Mutating an antibody Fv against a DUF2187 domain-containing protein

The target is a DUF2187 domain-containing protein from Caryophanon.

Target sequence: MVKAAVGDHITFTRFNLDLAGTVQKLYDNSVLVELTEDSFKLVMHEIPNEMTVVNHRNYKIVEQMDKAV

Starting Fv, numbered sequentially along each chain: VH: QVQLVESGGGLVQPGRSLRLSCAASGFTYDEYTPLAWVRQAPGKGLEWVGAIMYLLDYTYKAEWAKGRVTISKDTSKNQVVLTMTNMDPVDTATYYCASLTTIPGGYAYFGYWGQGTLVTVSS VL: DIQMTQSPSSLSASVGDRVTITCRASQGIGSAVAWYQQKPGKAPKLLIYGASTLQSGVPSRFSGSGSGTDFTLTISSLQPEDFATYYCQNGQARRIREITFGGGTKVEIK

Co-folded model of the target and the binder:
């Protein structure tokens, strides 16, 4: 099992919704995630702001292809 | 009932470092509520410095503040600390500690403010 | 990134006048605007959040309106204690790192 690193894009399920965001900080058992704009819009009435904590067991790291300029 | 009190202001020589503390009472830290620093130069407007989500130990900084500003916590005193290096006369300002209230629905605002502490950078 | 352009920068008015202060965001921010009053030597005080929600304890002569990019703070009947500088703030909870303030409007009583 591979833990995410700061800057990784992850997906997870919460409130029966598929959410996505970018990892901002690592903790022993979890990551702090800044939700994407689209994900925040889905849950903005449930949480106070763009940040949420996700346990390492509850997310998937989105693998990105190398970017073309 | 909620009270934020800044300390550590005063005269600072150019090139030296600043360390300010914010003590909160009647205020319970939660995971996602940031405690912020906002400054105001004499006769000027309000300027965002940065904030910390205390329990999560995660900081936000204004772009101009990166490289010079550290916002941290003093867990022994349960306080927030602003450290700023290489002080310059243009940094002369009143520094406010303020709570950044964020509520479901997408709003963020500063609900509670400390009295401010004046920092004067002069030789 | 979002600039808050506040106008006028200052104004003078008589007690009893209706005063309107405007704030324009460089991009749409919905209703995520807060307004503050600051008297000389004091910390700012929250008046309004969510563009139009009056904070508890704020006199009802204060009101806010607008959405998108154009917002107003209105004082329906100016009182002597309303001499202060007023600031708007971009307050989107999804973009906390981008919080910005307007330049302020100084209100002087004739």
């Amino acid at each position: 099992m591979v833990k995410a690193a700061v800057g990784d894009h992850i997906t997870f399920t919460r409130f029966n919704l598929d959410l996505a965001g970018t990892v901002q900080k690592l903790y022993d058992n979890s990551v702090l995630v800044e939700l994407t704009e689209d994900s925040f819009k889905l849950v903005m009435h449930e949480i106070p702001n763009e940040m949420t904590v996700v346990n390492h067991r509850n997310y998937k790291i989105v693998e990105q292809m190398d970017k073309a300029v | 009932q909620v009270q934020l009190v800044e300390s550590g202001g005063g005269l600072v020589q150019p090139g030296r470092s600043l360390r300010l503390s914010c003590a909160a009472s009647g205020f319970t830290y939660d995971e996602y509520t940031p405690l912020a620093w906002v400054r105001q130069a004499p006769g000027k407007g309000l300027e965002w410095v940065g904030a910390i989500m205390y329990l999560l130990d995660y900081t936000y900084k204004a772009e101009w503040a990166k490289g010079r500003v550290t916002i941290s916590k003093d867990t022994s005193k349960n306080q927030v600390v602003l450290t700023m290096t290489n002080m310059d006369p243009v940094d002369t300002a009143t520094y406010y500690c303020a709570s950044l209230t964020t509520i479901p629905g997408g709003y963020a605002y500063f609900g509670y403010w400390g009295q401010g502490t004046l920092v004067t950078v002069s030789s | 990134d979002i600039q808050m352009t506040q106008s006028p920068s200052s104004l003078s008015a008589s007690v009893g006048d209706r005063v309107t202060i405007t704030c324009r965001a460089s991009q749409g921010i919905g209703s995520a605007v807060a307004w503050y009053q600051q008297k000389p030597g004091k910390a700012p005080k929250l008046l309004i959040y969510g563009a139009s929600t009056l904070q508890s304890g704020v006199p009802s002569r204060f009101s806010g309106s607008g959405s998108g990019t154009d917002f107003t703070l209105t004082i329906s009947s100016l009182q002597p204690e309303d001499f202060a500088t007023y600031y708007c703030q971009n307050g989107q909870a999804r973009r906390i790192r981008e919080i910005t303030f307007g330049g302020g409007t100084k209100v002087e009583i004739k």

All structures and outcomes here are computational predictions, and none has been tested by experiment.

Trial 1. Following heavy Leu55Asp, heavy Pro104Gly and light Ala93Thr, the target is predicted to be bound far worse than by the starting design. Originally, heavy Pro104 in CDR-H3 rests against target His45 and Pro48, light Ala93 in CDR-L3 meets target Asn49, and heavy Leu55 has no stable contact. The variant cannot be placed reliably. Losing the proline's surface and rigidity may matter, but the three effects cannot be separated.

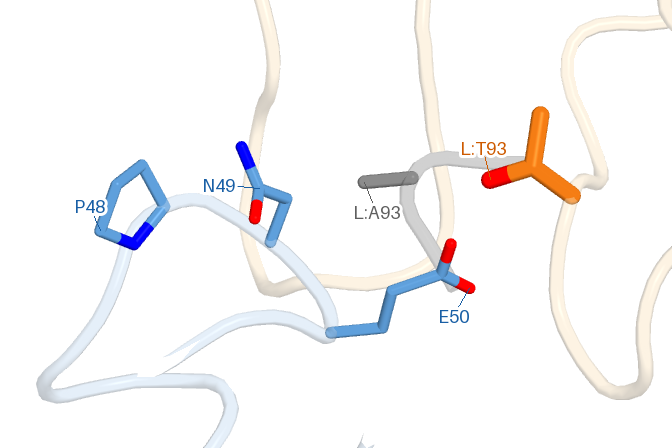
Light Ala93Thr overlaid on the earlier pose, with the old side chain gray, the new one orange, and target Pro48, Asn49 and Glu50 blue. In every panel, a dashed line is a polar contact in that particular model; some don't hold up in repeat predictions, and the text doesn't count them.

Trial 2. Against the target, the variant with light Ala93Thr and Glu98Asp is predicted to perform better than the starting design. Threonine lies against target Asn49 as alanine does, and neither acid at light 98 holds a contact, so the contacts leave the gain unexplained. Both mutations carry forward.

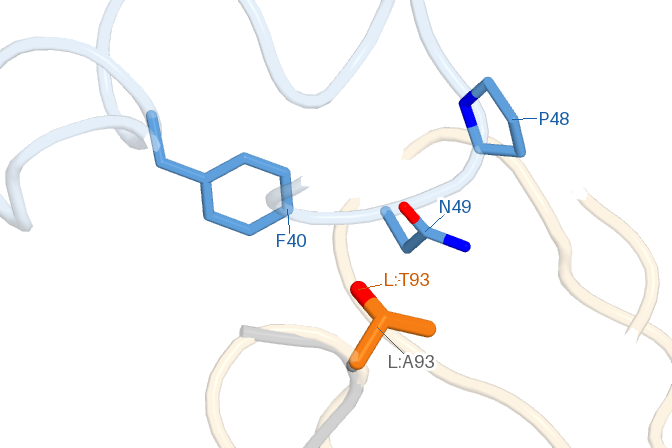
Light Ala93Thr beside target Phe40, Pro48 and Asn49.

Trial 3. When heavy Tyr60Gln and light Thr93Phe are introduced, the modelled complex is weaker than with the best design so far. Heavy Tyr60 in CDR-H2 leans on target Met51, whereas glutamine only grazes it and Glu50. Light Phe93 still meets target Asn49, but light Ile96 loses its contact there. Either the missing aromatic surface or crowding in CDR-L3 could be responsible.

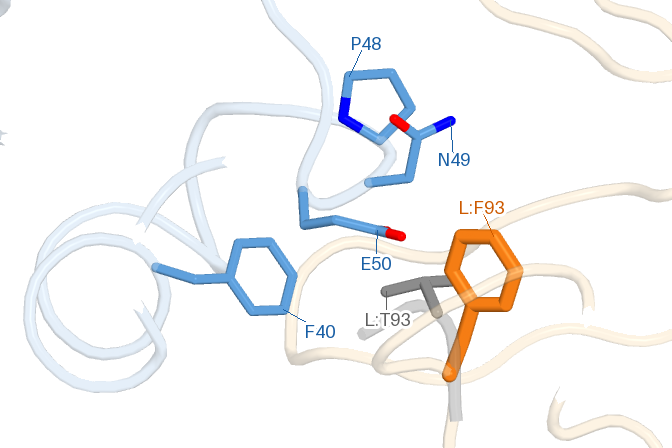
Light Thr93Phe with target Phe40, Pro48, Asn49 and Glu50.

Trial 4. Following heavy Pro34Leu, the target is expected to be bound better than by the best design so far. This CDR-H1 proline has no stable contact and leucine only brushes target Asn49, so the benefit is probably indirect. Heavy Tyr60 gains a hydrogen bond to target Glu50, and heavy Thr102 one to target Asn49. Heavy Tyr32 now packs against that asparagine, giving up a backbone hydrogen bond to it and packing against target Met51 and Thr52. The leucine is kept.

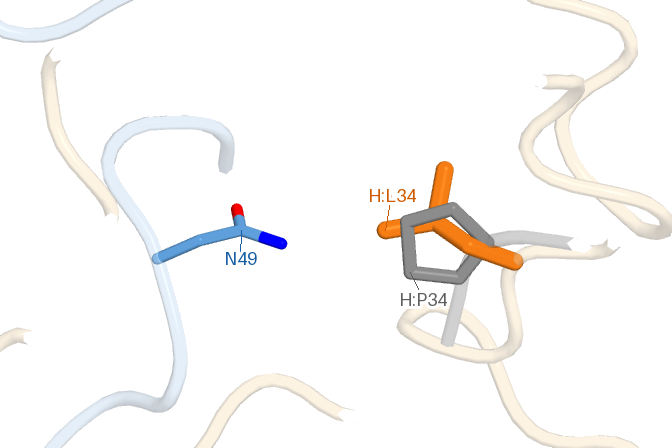
Heavy Pro34Leu next to target Asn49.

Trial 5. The heavy Met53Asp variant is predicted to perform far worse than the best design so far. Heavy Met53 in CDR-H2 sits against target Met51, and with aspartate no dependable binding mode emerges. A short, charged side chain probably pays to shed its water while replacing little of the nonpolar contact.

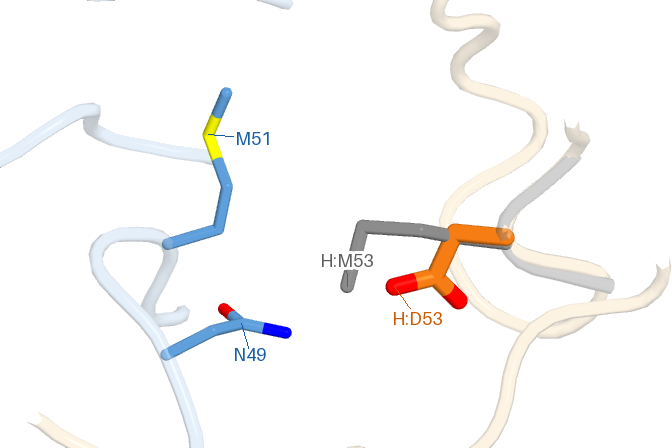
Heavy Met53Asp overlaid on the earlier pose, with target Asn49 and Met51.

Trial 6. With heavy Tyr32His and light Arg94His, the computed complex is weaker than with the best design so far. Heavy His32 stays on target Pro48 and hydrogen-bonds to Asn49, but lacks the tyrosine's bond to the target Met51 backbone. Light His94 still touches target Glu37 and Phe40, without the arginine's salt bridge to target Glu34 or bond to the Leu35 backbone. Both histidines may simply be too short.

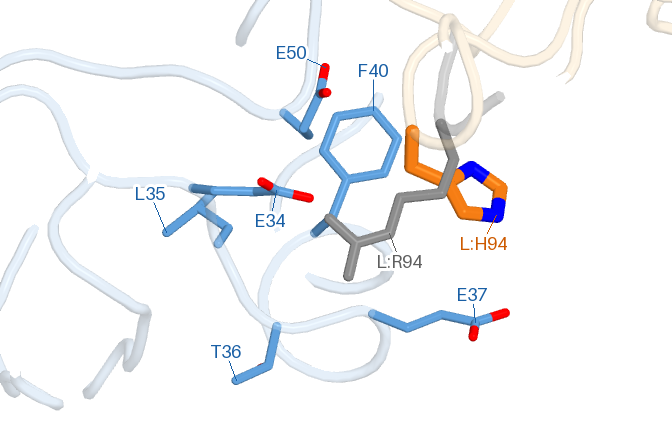
Light Arg94His among target Glu34, Leu35, Thr36, Glu37, Phe40 and Glu50.

Trial 7. Following heavy Gly105Ala, predicted binding is worse than for the best design so far. This CDR-H3 glycine makes a main-chain hydrogen bond with helical target Met44, while alanine merely skims Met44 and His45. Other contacts go too, including the bond from heavy Thr102 to target Asn49 and the light Arg94 salt bridge. Even a methyl group seems to hinder the loop's close approach.

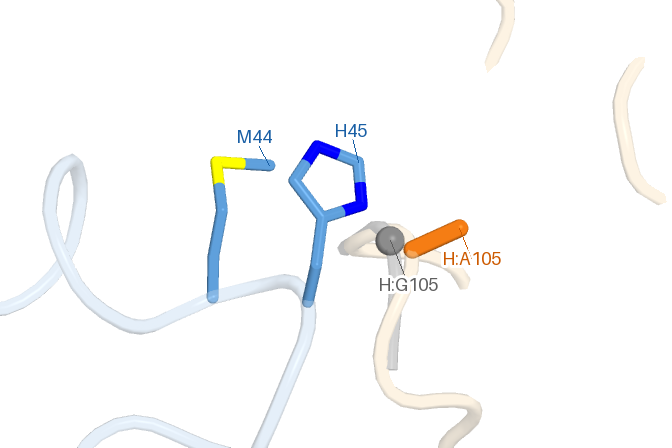
Heavy Gly105Ala beside target Met44 and His45.

Trial 8. The variant with heavy Pro104Asn and light Thr93Phe is predicted to perform far worse than the best design so far. The proline spans target His45, Glu46, Ile47 and Pro48, whereas asparagine reaches only His45, bonding to its backbone. Light Phe93 stays against target Asn49, and light Arg94 loses its salt bridge. Reduced CDR-H3 packing is a plausible cause, though the phenylalanine, shared with trial 3, may contribute.

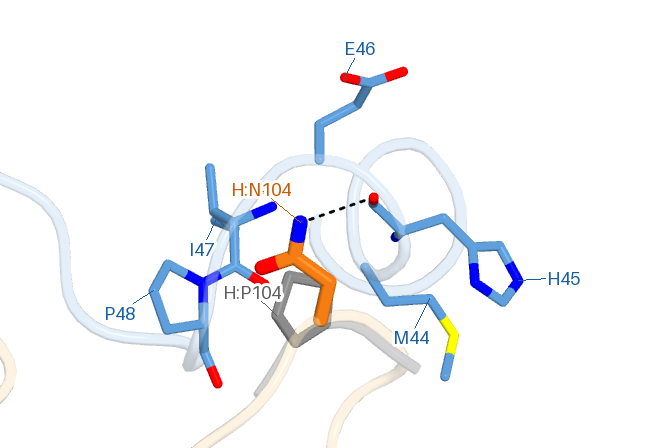
Heavy Pro104Asn along target Met44 through Pro48.

Trial 9. When heavy Met53His is introduced, the modelled complex is far weaker than with the best design so far. No reliable arrangement replaces the one holding heavy Met53 against target Met51. Since both histidine and aspartate do badly, I infer that this spot prefers a flexible, nonpolar side chain.

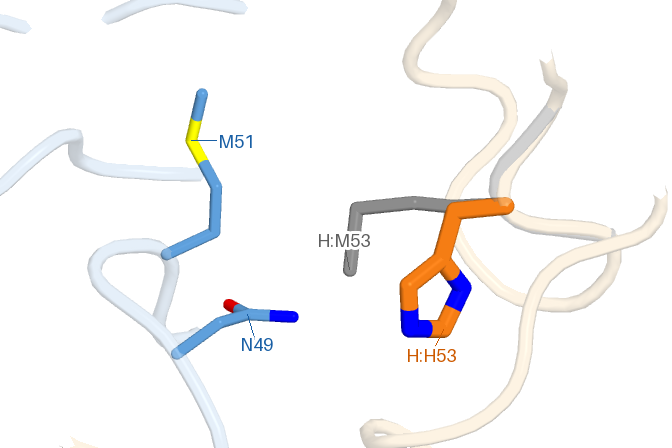
Heavy Met53His overlaid on the earlier pose, with target Asn49 and Met51.

Trial 10. Following heavy Leu56Ile, heavy Thr102Val and light Thr93Ala, the target is expected to be bound far worse than by the best design so far. Heavy Leu56 in CDR-H2 lies on target Tyr27 and Val53, its backbone bonding to Tyr27, and both threonines contact target Asn49. The variant's placement is too uncertain to read. Valine removes the hydrogen-bonding hydroxyl of heavy Thr102, and isoleucine branches close to a bonded backbone; either could hurt.

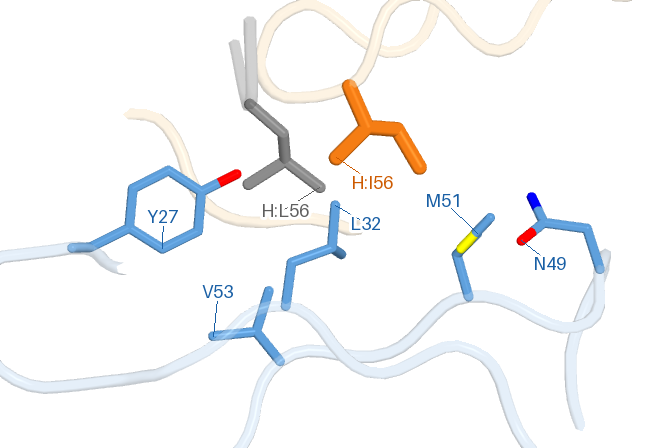
Heavy Leu56Ile with target Tyr27, Leu32, Asn49, Met51 and Val53.

Trial 11. The variant with heavy Leu35Phe, Ile103Ala and Pro104Lys is predicted to perform better than the best design so far. Before and after, heavy 35 has no stable contact and heavy 103 only grazes target Pro48. Lysine keeps the proline's packing against target His45, Glu46 and Pro48, though not Ile47, and its charge may suit the glutamate. Heavy Thr102 trades packing against target Pro48 for a bond to its backbone, light Arg94 moves its salt bridge from target Glu34 to Glu37, and heavy Tyr60 loses its bond to target Glu50. No single mutation can be credited, and all three carry forward.

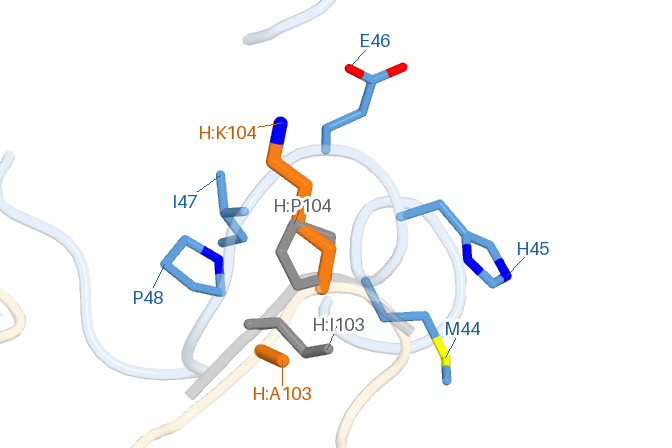
Heavy Pro104Lys and Ile103Ala along target Met44 through Pro48.

Trial 12. When heavy Leu34Gln is introduced, the computed complex is about as tight as with the best design so far. Both side chains only brush target Asn49, although heavy Tyr32 loses its bond to the target Met51 backbone. Hydrophobicity therefore seems unimportant here, and the earlier gain may have come from removing proline. Leucine stays.

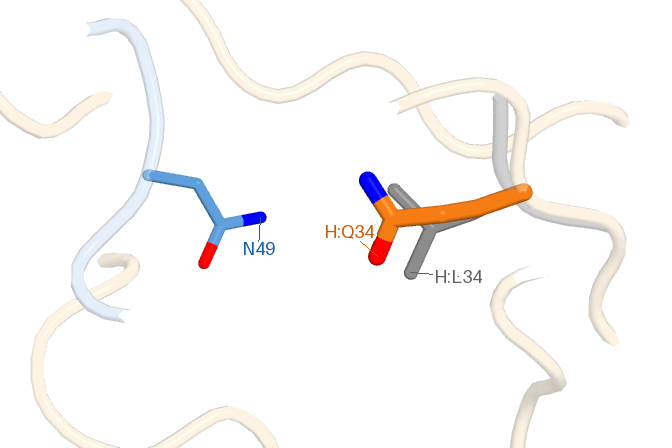
Heavy Leu34Gln next to target Asn49.

Trial 13. Following light Arg94Asn, the target is predicted to be bound worse than by the best design so far. Arginine forms a salt bridge with target Glu37, whereas asparagine settles against target Phe40 and Glu50, and light Thr93 loses its packing against target Asn49. Together with the histidine variant, this suggests that the acidic patch favors a long, positive side chain.

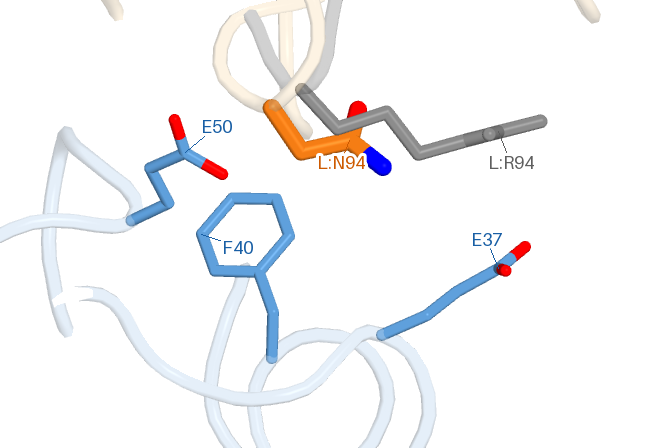
Light Arg94Asn with target Glu37, Phe40 and Glu50.

Trial 14. The heavy Thr102Ile variant is expected to perform far worse than the best design so far. Threonine hydrogen-bonds to target Asn49 and the Pro48 backbone, while the isoleucine variant finds no convincing fit. Like valine earlier, isoleucine is branched but lacks the hydroxyl, which points to those bonds as important, though extra bulk may also count.

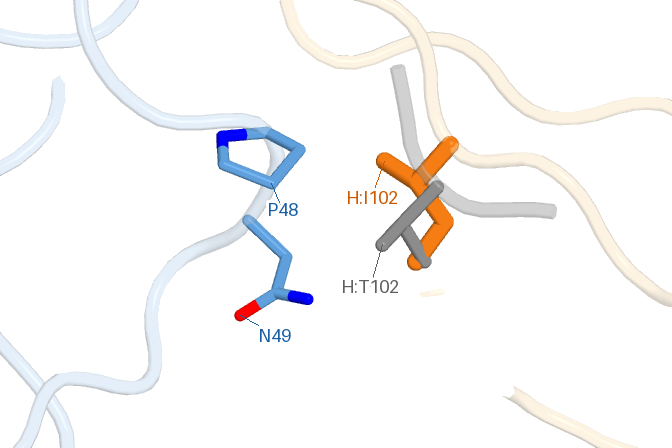
Heavy Thr102Ile beside target Pro48 and Asn49.

Trial 15. With heavy Ala103Gly and light Thr93Ser, the modelled complex is weaker than with the best design so far. Glycine, like alanine, hardly reaches target Pro48. Serine keeps the contact with target Asn49 and adds a bond to the Pro48 backbone, and some packing is gained nearby. However, heavy Thr102 loses its bond to target Asn49. That loss, or a floppier CDR-H3, may outweigh the additions.

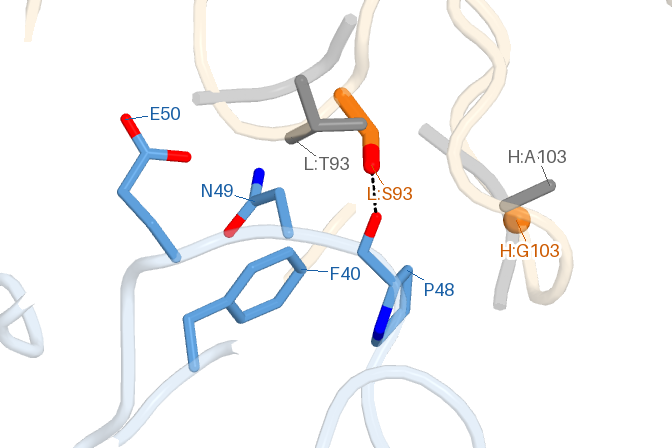
Light Thr93Ser and heavy Ala103Gly with target Phe40, Pro48, Asn49 and Glu50.

Trial 16. Following heavy Tyr32Met, heavy Gly105Leu and light Ile96Tyr, predicted binding is far worse than for the best design so far. Beforehand, heavy Tyr32 covers target Pro48 and Asn49 and bonds to the Met51 backbone, heavy Gly105 bonds to target Met44, and light Ile96 just reaches target Glu50. The variant has no trustworthy placement. Leucine is suspect where even alanine hurts, but the other mutations may share the blame.

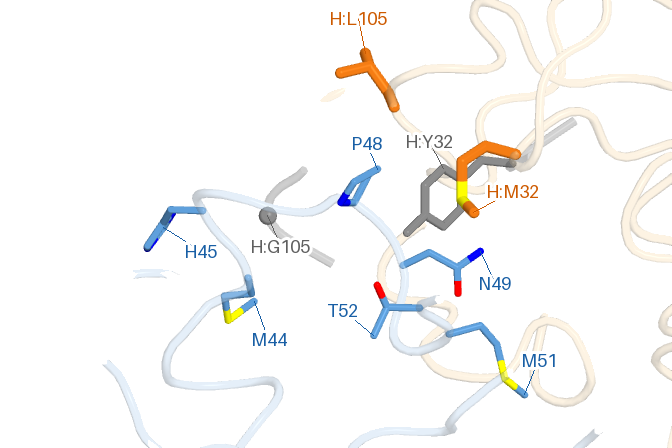
Heavy Tyr32Met and Gly105Leu with target Met44, His45, Pro48, Asn49, Met51 and Thr52.

The best design overall comes from trial 11 and carries heavy Pro34Leu, Leu35Phe, Ile103Ala and Pro104Lys with light Ala93Thr and Glu98Asp. It is predicted to bind far better than the starting design, with moderate confidence in the modelled interface.

Final Fv: VH: QVQLVESGGGLVQPGRSLRLSCAASGFTYDEYTLFAWVRQAPGKGLEWVGAIMYLLDYTYKAEWAKGRVTISKDTSKNQVVLTMTNMDPVDTATYYCASLTTAKGGYAYFGYWGQGTLVTVSS VL: DIQMTQSPSSLSASVGDRVTITCRASQGIGSAVAWYQQKPGKAPKLLIYGASTLQSGVPSRFSGSGSGTDFTLTISSLQPEDFATYYCQNGQTRRIRDITFGGGTKVEIK

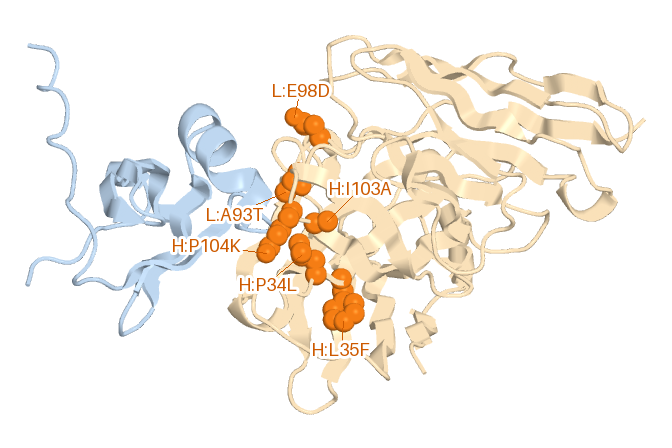
The whole final complex, with the target pale blue, the binder pale orange and side chains that differ from the start as orange spheres.

The predictions favor a binder that grips target Pro48 through Met51, using a small hydroxyl-bearing threonine at heavy 102, tyrosines at heavy 32 and 60, and nonpolar methionine at heavy 53. On the target's strands, heavy Leu56 covers target Tyr27 and Val53, heavy Asp57 pairs with target Lys25, and heavy Tyr58 bonds to target Gln24, although none of these three is tested alone.

Along the target's helical stretch, the models prefer glycine at heavy 105 and a residue at heavy 104 that packs broadly, as lysine or proline does. Light Arg94 and Arg97 supply positive charge for target Glu37 and Glu34, while light Thr93 rests on target Asn49. The predictions argue against polar replacements at heavy 53, losing the hydroxyl at heavy 102, adding bulk at heavy 105, shortening and neutralizing light Arg94, and keeping proline at heavy 34.